Q: The target is the rRNA biogenesis protein Rrp5 from Bacillota, possibly a single domain of it.

Target sequence: MTPNKAQQIGNDLSCLAASIAEIAEEIKSLYDFDHDNDEASDEPESVKEEPTSEPTKPQTPTLEEVRGLLADKASSGFREAVQSLIKKHGANRLSDIDPAEYAVLITEVRALK

Starting minibinder: SIIYYLRVAIAELTALINILKNPPPPSARRAANKAAFMFEQPILEIEDEINEYLAEEAKAGGSPYELREIERLLNELKAALAEYEALV

Folding the sequences together gives this model.
């Protein structure tokens, strides 16, 4: 076993812990907003402001693009469907899916309504 | 060390779980639900990495105590994720 394997695992765990802490901060702040303003949901969401993201020039999206889209779809109530699509592509996790299949996966995820 | 970082990740997720035991308002619940997916995928990847590490270290004569502790902590992390998913 090379020392780099243990260091890589430690780095991955460190990144995970940082992500959890960041989301915990966000969630704590949302308690304050919703608790103080039960009508905050009346605020129009300017989510129509899609940044005109450059279309992916390569035909194959990156793992990070696919992960972001799947996370957004899962939070919209399709979490089980998203996980089923990952397993349909022969993997227990997104990173195990062949990058060539990401475009198809994105299409299937976008079709979830 | 792997043990140290496992403990940190468990502590952070446990702290978030404790926050969510106060019923979250709608926007916090949506954020927590989205985050469940964002935690599950990296944890699955880390599980595979740790299982490979444990197998190789056992063959190379690594410390049985250390390897068992790593496995125990990995299982604790997975249990924390499951508890988090049950809350959201």

A: Every structure and binding outcome here is a computed prediction, not a measurement.

Q: Good or bad for binding: the binder replacements Ala35Lys and Glu40Asn?

A: Bad, by prediction, so the starting design is the current lead. Both sit in the binder's second helix. Lys35 still touches target Ile23, but brings a long, charged side chain to a hydrophobic contact. The shorter Asn40 loses the hydrogen bond to target Gln83. Either change could be responsible.

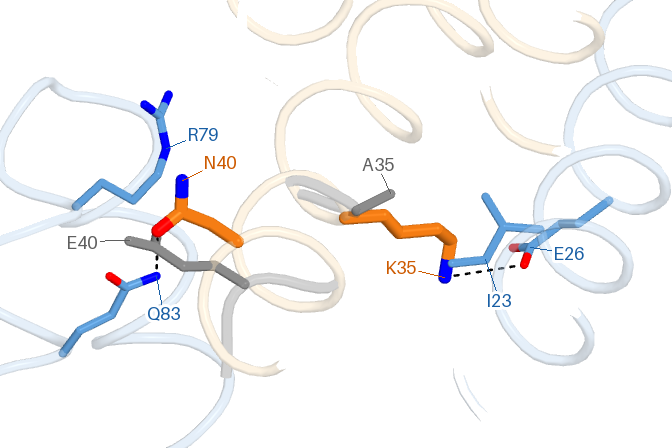
Ala35Lys and Glu40Asn near target Ile23, Glu26, Arg79 and Gln83, with old side chains gray, new ones orange and target residues blue. Only one of the repeated predictions is pictured each time, with dashes for its possible hydrogen bonds; the text goes by what most predictions agree on, which may be fewer bonds.

Q: Do Pro26Ala and Glu45Asp cost us anything in binding?

A: No cost; predicted binding holds and the lead stays. Pro26 only grazes target Asp34, so there is little to lose. Asp45 adds a salt bridge with target Arg93 but sits near the negative target Asp96, and those effects may cancel.

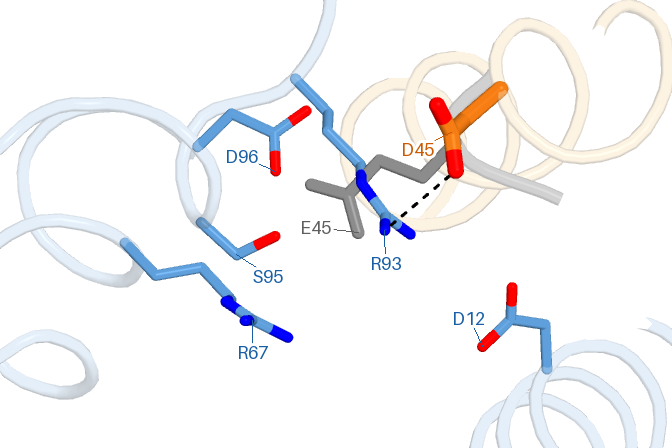
Glu45Asp with target Asp12, Arg67, Arg93, Ser95 and Asp96.

Q: Should a design with Ile43Tyr and Glu49Ala bind worse than the current lead?

A: No, it is expected to bind about the same, and is set aside. Tyr43 gives up the isoleucine's packing on target Leu16. Ala49 still touches target Ile9 and removes a negative charge beside target Asp12, perhaps offsetting that loss.

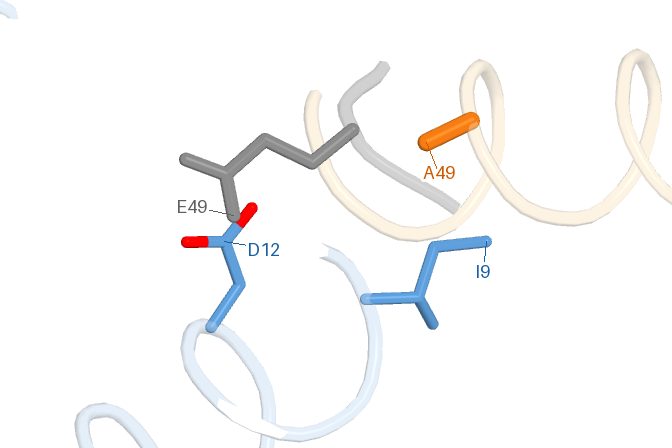
Glu49Ala with target Ile9 and Asp12.

Q: In the model, do Tyr5Ala and Ser27Lys tighten or loosen the complex?

A: Neither; the modelled complex is about as tight, so the lead stands. In the first helix, Ala5 keeps the tyrosine's contacts with target Gly10 and Leu13, losing only Ser14. Lys27 trades a side-chain hydrogen bond to target Asp34 for packing and keeps the backbone bond. The ring at position 5 seems dispensable here.

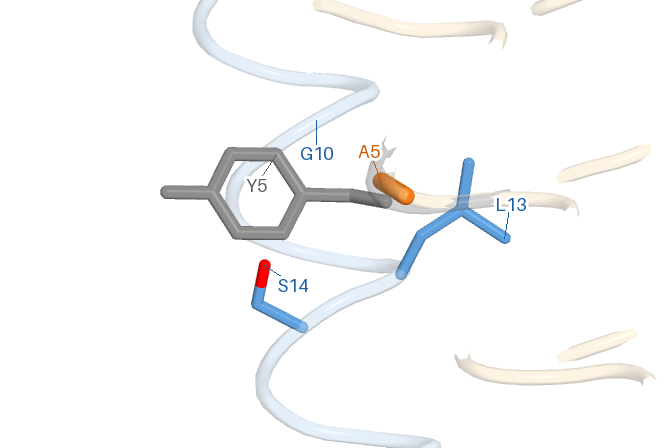
Tyr5Ala with target Gly10, Leu13 and Ser14.

Q: True or false: the Lys34Asn and Glu49Phe design binds less tightly than the current lead.

A: False; predicted binding is roughly equal, and neither is kept. Asn34 loses the salt bridge with target Asp72 and most of the contact with target Ala71. Phe49 packs on target Ile9 without repelling target Asp12. A loss and a gain may be balancing.

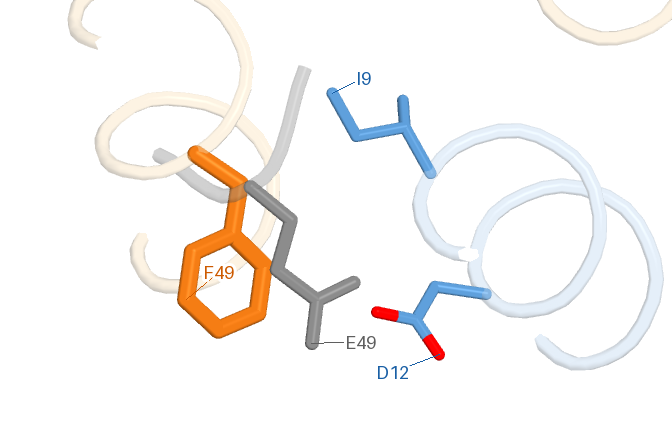
Glu49Phe with target Ile9 and Asp12.

Q: Good or bad for binding: Glu49Lys with Tyr53Leu?

A: Neither, in the prediction, so the lead is unchanged. Lys49 turns repulsion from target Asp12 into a salt bridge. Leu53, further along the second helix, keeps target Lys5 and Ile9 and swaps Ala6 for Met1. The new bridge brings no net gain, possibly because water competes for such charges.

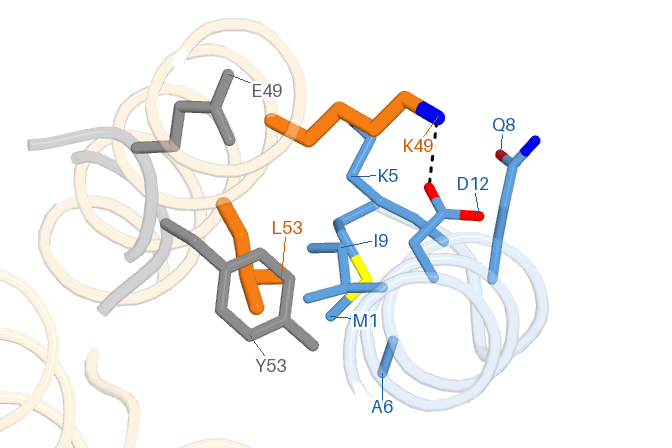
Tyr53Leu and Glu49Lys with target Met1, Lys5, Ala6, Gln8, Ile9 and Asp12.

Q: Do Ser27Phe, Lys34Ile, Phe39Leu and Glu49Arg together cost any binding?

A: No; computed binding holds, and the lead stays. Phe27 exchanges hydrogen bonds to target Asp34 for packing on target Phe33. Ile34 loses target Ala71 and Asp72, while Arg49 pairs with target Asp12. Leu39 covers target Ile20 and Ile23 as phenylalanine does. Elsewhere, binder Glu52 loses its bridge to target Lys5. These trades appear to even out.

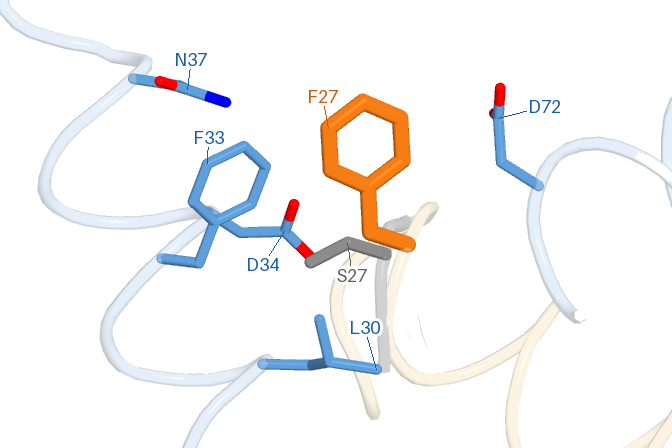
Ser27Phe with target Leu30, Phe33, Asp34, Asn37 and Asp72, the old binder overlaid on the new pose.

Q: Should Phe39Trp with Glu57Arg bind worse than the current lead?

A: No, about the same by prediction, and it is not carried forward. The larger Trp39 keeps target Ile20 and Ile23, reaches target Leu16 and hydrogen-bonds to target Ser19. Meanwhile the binder's own Leu16 shifts from target Ile20 to Ile27, so packing may be rearranged more than improved. Neither residue at 57 makes a lasting contact.

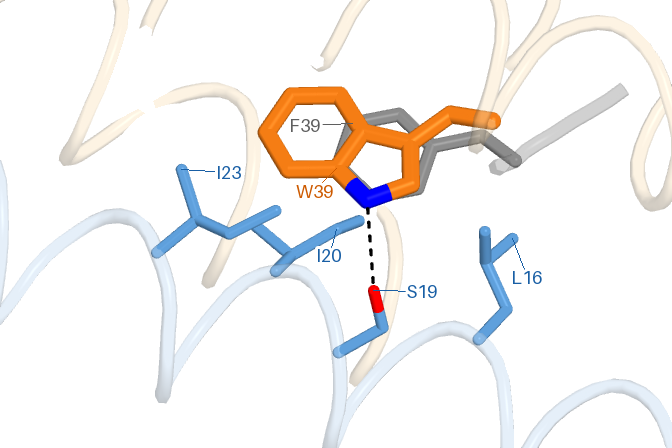
Phe39Trp with target Leu16, Ser19, Ile20 and Ile23.

Q: Do Glu12Ala and Glu45Asp tighten or loosen the modelled complex?

A: Neither, so the starting design still leads. Ala12, in the first helix, keeps target Ile20 but loses Ala17. This time Asp45 makes no stable contact, so its earlier bridge to target Arg93 looks unreliable.

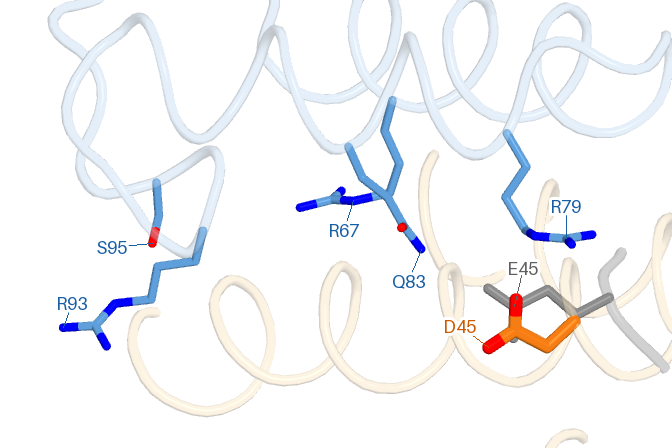
Glu45Asp with target Arg67, Arg79, Gln83, Arg93 and Ser95.

Q: True or false: Pro42Asp with Glu49Phe binds less tightly than the current lead.

A: False; it is predicted to bind more tightly and becomes the current lead. Pro42, in the second helix, only brushes target Leu16, whereas Asp42 forms a salt bridge with target Arg67. Phe49 again packs on target Ile9 and removes the repulsion from target Asp12. Binder Asn33 also gains a hydrogen bond to target Arg79. Phe49 gave no net gain alongside Asn34, but that does not isolate either replacement here.

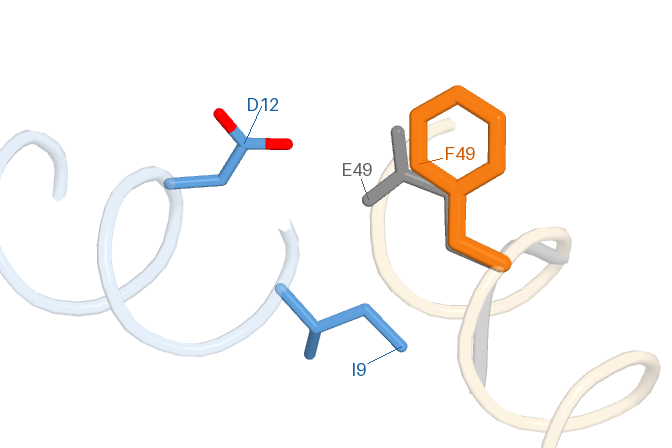
Glu49Phe with target Ile9 and Asp12.

Q: Good or bad for binding: Tyr5Ile and Leu16Trp?

A: Very bad, by prediction, and both are dropped. In the lead's first helix, Tyr5 lies on target Gly10, Leu13 and Ser14, and Leu16 on target Ile20 and Ala24. The new design cannot be placed reliably, so its contacts are unknown. Since position 5 tolerates alanine, crowding by tryptophan is a plausible cause, though the branched isoleucine could contribute.

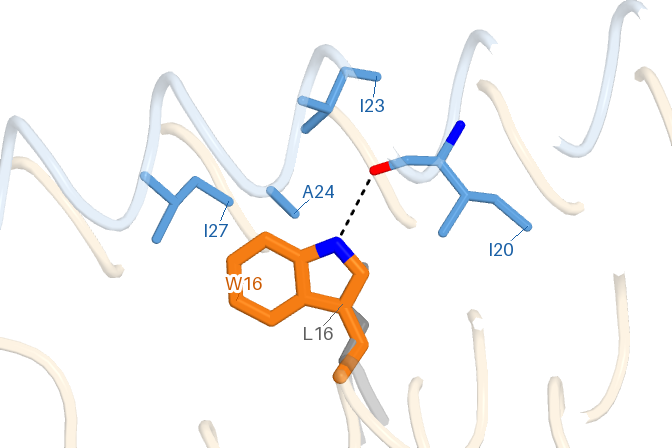
Leu16Trp with target Ile20, Ile23, Ala24 and Ile27.

Q: Do Tyr5Lys, Asn22Gln, Pro23Asp and Asp48Glu cost us binding?

A: Yes, predicted binding falls, and the lead stays. In the loop after the first helix, Gln22 loses the packing and backbone hydrogen bond to target Tyr31, which position 23 only skims either way. Glu48 loses the salt bridge with target Arg93 yet remains near target Asp96. Lys5 keeps target Gly10 and Leu13 and hydrogen-bonds to Ser14, so the losses at 22 and 48 seem likelier causes.

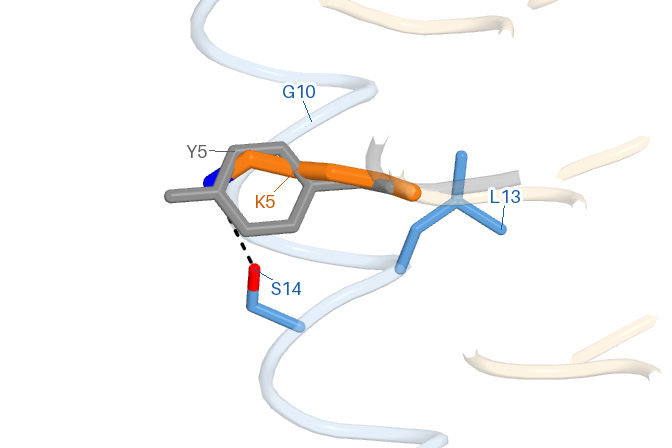
Tyr5Lys with target Gly10, Leu13 and Ser14.

Q: Should a design with Glu12Gln, Ser27Arg, Glu40Tyr and Leu44Ala bind worse than the current lead?

A: No, it is expected to bind better, and all four enter the new lead. Ser27 hardly reaches target Leu30, while the long Arg27 packs on it and on target Phe33. Tyr40 trades a hydrogen bond to target Gln83 for packing there and a hydrogen bond to target Asn92. Gln12 retains target Ala17 and Ile20, and Ala44 retains target Arg93. Greater reach at 27 and 40 may explain the gain, though neither is tested alone.

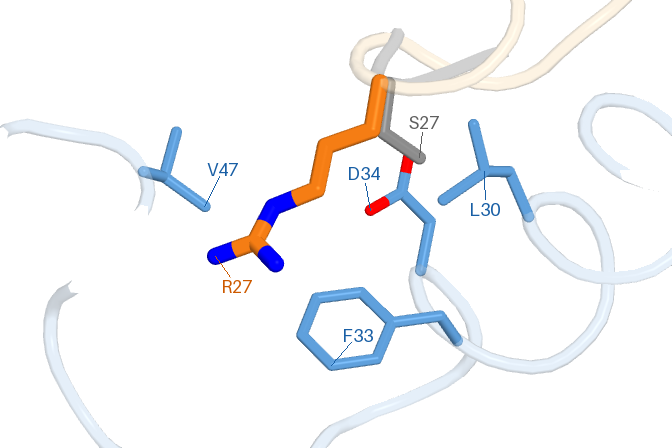
Ser27Arg with target Leu30, Phe33, Asp34 and Val47.

Q: In the model, do Arg30Leu and Glu52Asp tighten or loosen the complex?

A: They loosen the modelled complex greatly and are discarded. Leu30 loses the arginine's faint contact with target Ser75, and the shorter Asp52 no longer bridges to target Lys5. Binder Asn33 and Ala36 also lose target Arg79, and binder Lys34 loses target Ser75. An earlier design gives up the Lys5 bridge without net cost, so this wider disturbance may matter.

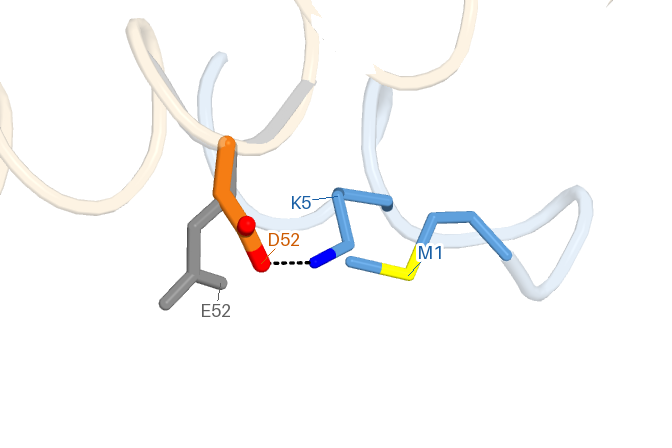
Glu52Asp with target Met1 and Lys5, the old binder overlaid on the new pose.

Q: True or false: Ala31Leu with Tyr53Ile binds less tightly than the current lead.

A: False; predicted binding is tighter, making this the current lead. Ala31, early in the second helix, scarcely reaches the target. Leu31 packs against target Ile23, Glu26, Ile27 and Leu30, apparently filling a largely hydrophobic gap. Ile53 keeps target Lys5 and Ile9 and swaps Ala6 for Met1, while binder Glu57 gains a hydrogen bond to that methionine's backbone. Leu53 made the same swap in a design with no gain, which points toward Leu31 without proving it.

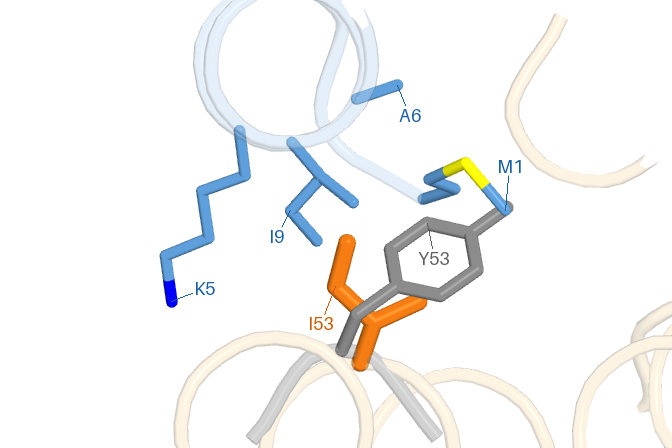
Tyr53Ile with target Met1, Lys5, Ala6 and Ile9.

Q: Good or bad for binding: Arg27Met and Glu56Leu?

A: Neither, as computed, so the lead is retained. Met27 keeps the packing on target Leu30 but loses a salt bridge with target Asp42. Leu56 loses a bridge to target Lys5, perhaps cheaply because binder Glu52 also pairs with it. Neither lost bridge appears essential.

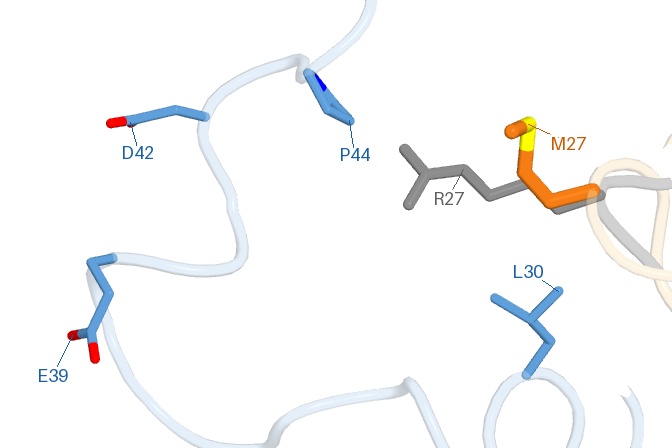
Arg27Met with target Leu30, Glu39, Asp42 and Pro44.

Q: Do Ala35Val and Glu85Asn cost us anything in binding?

A: Yes, predicted binding drops sharply, and neither is kept. In the lead, Ala35 sits against target Ile23, and Glu85, in the third helix, packs on target Arg79 with a backbone hydrogen bond. No dependable arrangement emerges for the new complex. Both designs that enlarge position 35 fare worse, suggesting little room there, although each carries a second replacement.

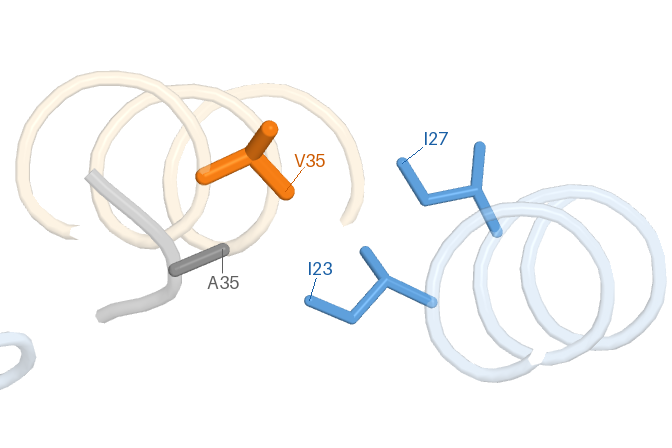
Ala35Val with target Ile23 and Ile27.

Q: Which design is best overall?

A: The one carrying Glu12Gln, Ser27Arg, Ala31Leu, Glu40Tyr, Pro42Asp, Leu44Ala, Glu49Phe and Tyr53Ile. It is predicted to bind far better than the start, with a confidently modelled interface.

Final sequence: SIIYYLRVAIAQLTALINILKNPPPPRARRLANKAAFMFYQDIAEIEDFINEILAEEAKAGGSPYELREIERLLNELKAALAEYEALV

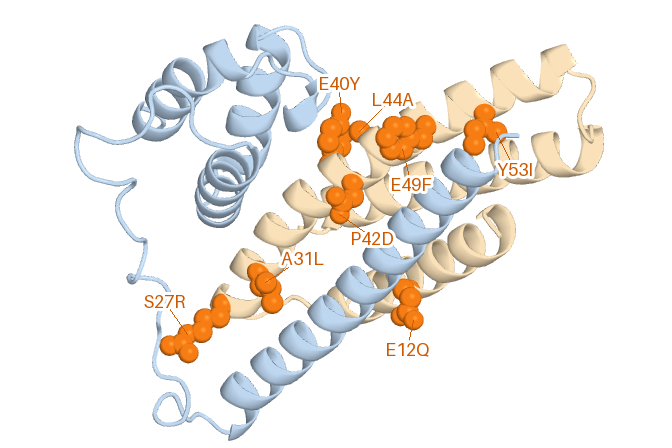
The final complex, target pale blue and binder pale orange, with side chains that differ from the start shown as orange spheres.

Q: What does this target want from a binder?

A: The predictions favor hydrophobic side chains sized to fit its long first helix: binder Phe49 and Ile53 on target Ile9, Leu16 and Phe39 on target Ile20, and Leu31 and a small Ala35 on target Ile23. Binder Phe37 covers a separate patch including target Leu70, Val82 and Ile86, though it is never varied.

Around that core, they favor a long side chain at binder position 27, Tyr40 by target Gln83 and Asn92, and Asn22 against target Tyr31. Binder Asp48 and Glu52 supply acids for target Arg93 and Lys5. Binder Asp42 arrives with a gain, but its bridge to target Arg67 does not persist in the final model, and extra salt bridges do not reliably help.

They argue against added bulk at binder positions 16 and 35, and against disturbing contacts with target Tyr31 and Arg79. Because the replacements come in groups, each of these preferences remains an inference.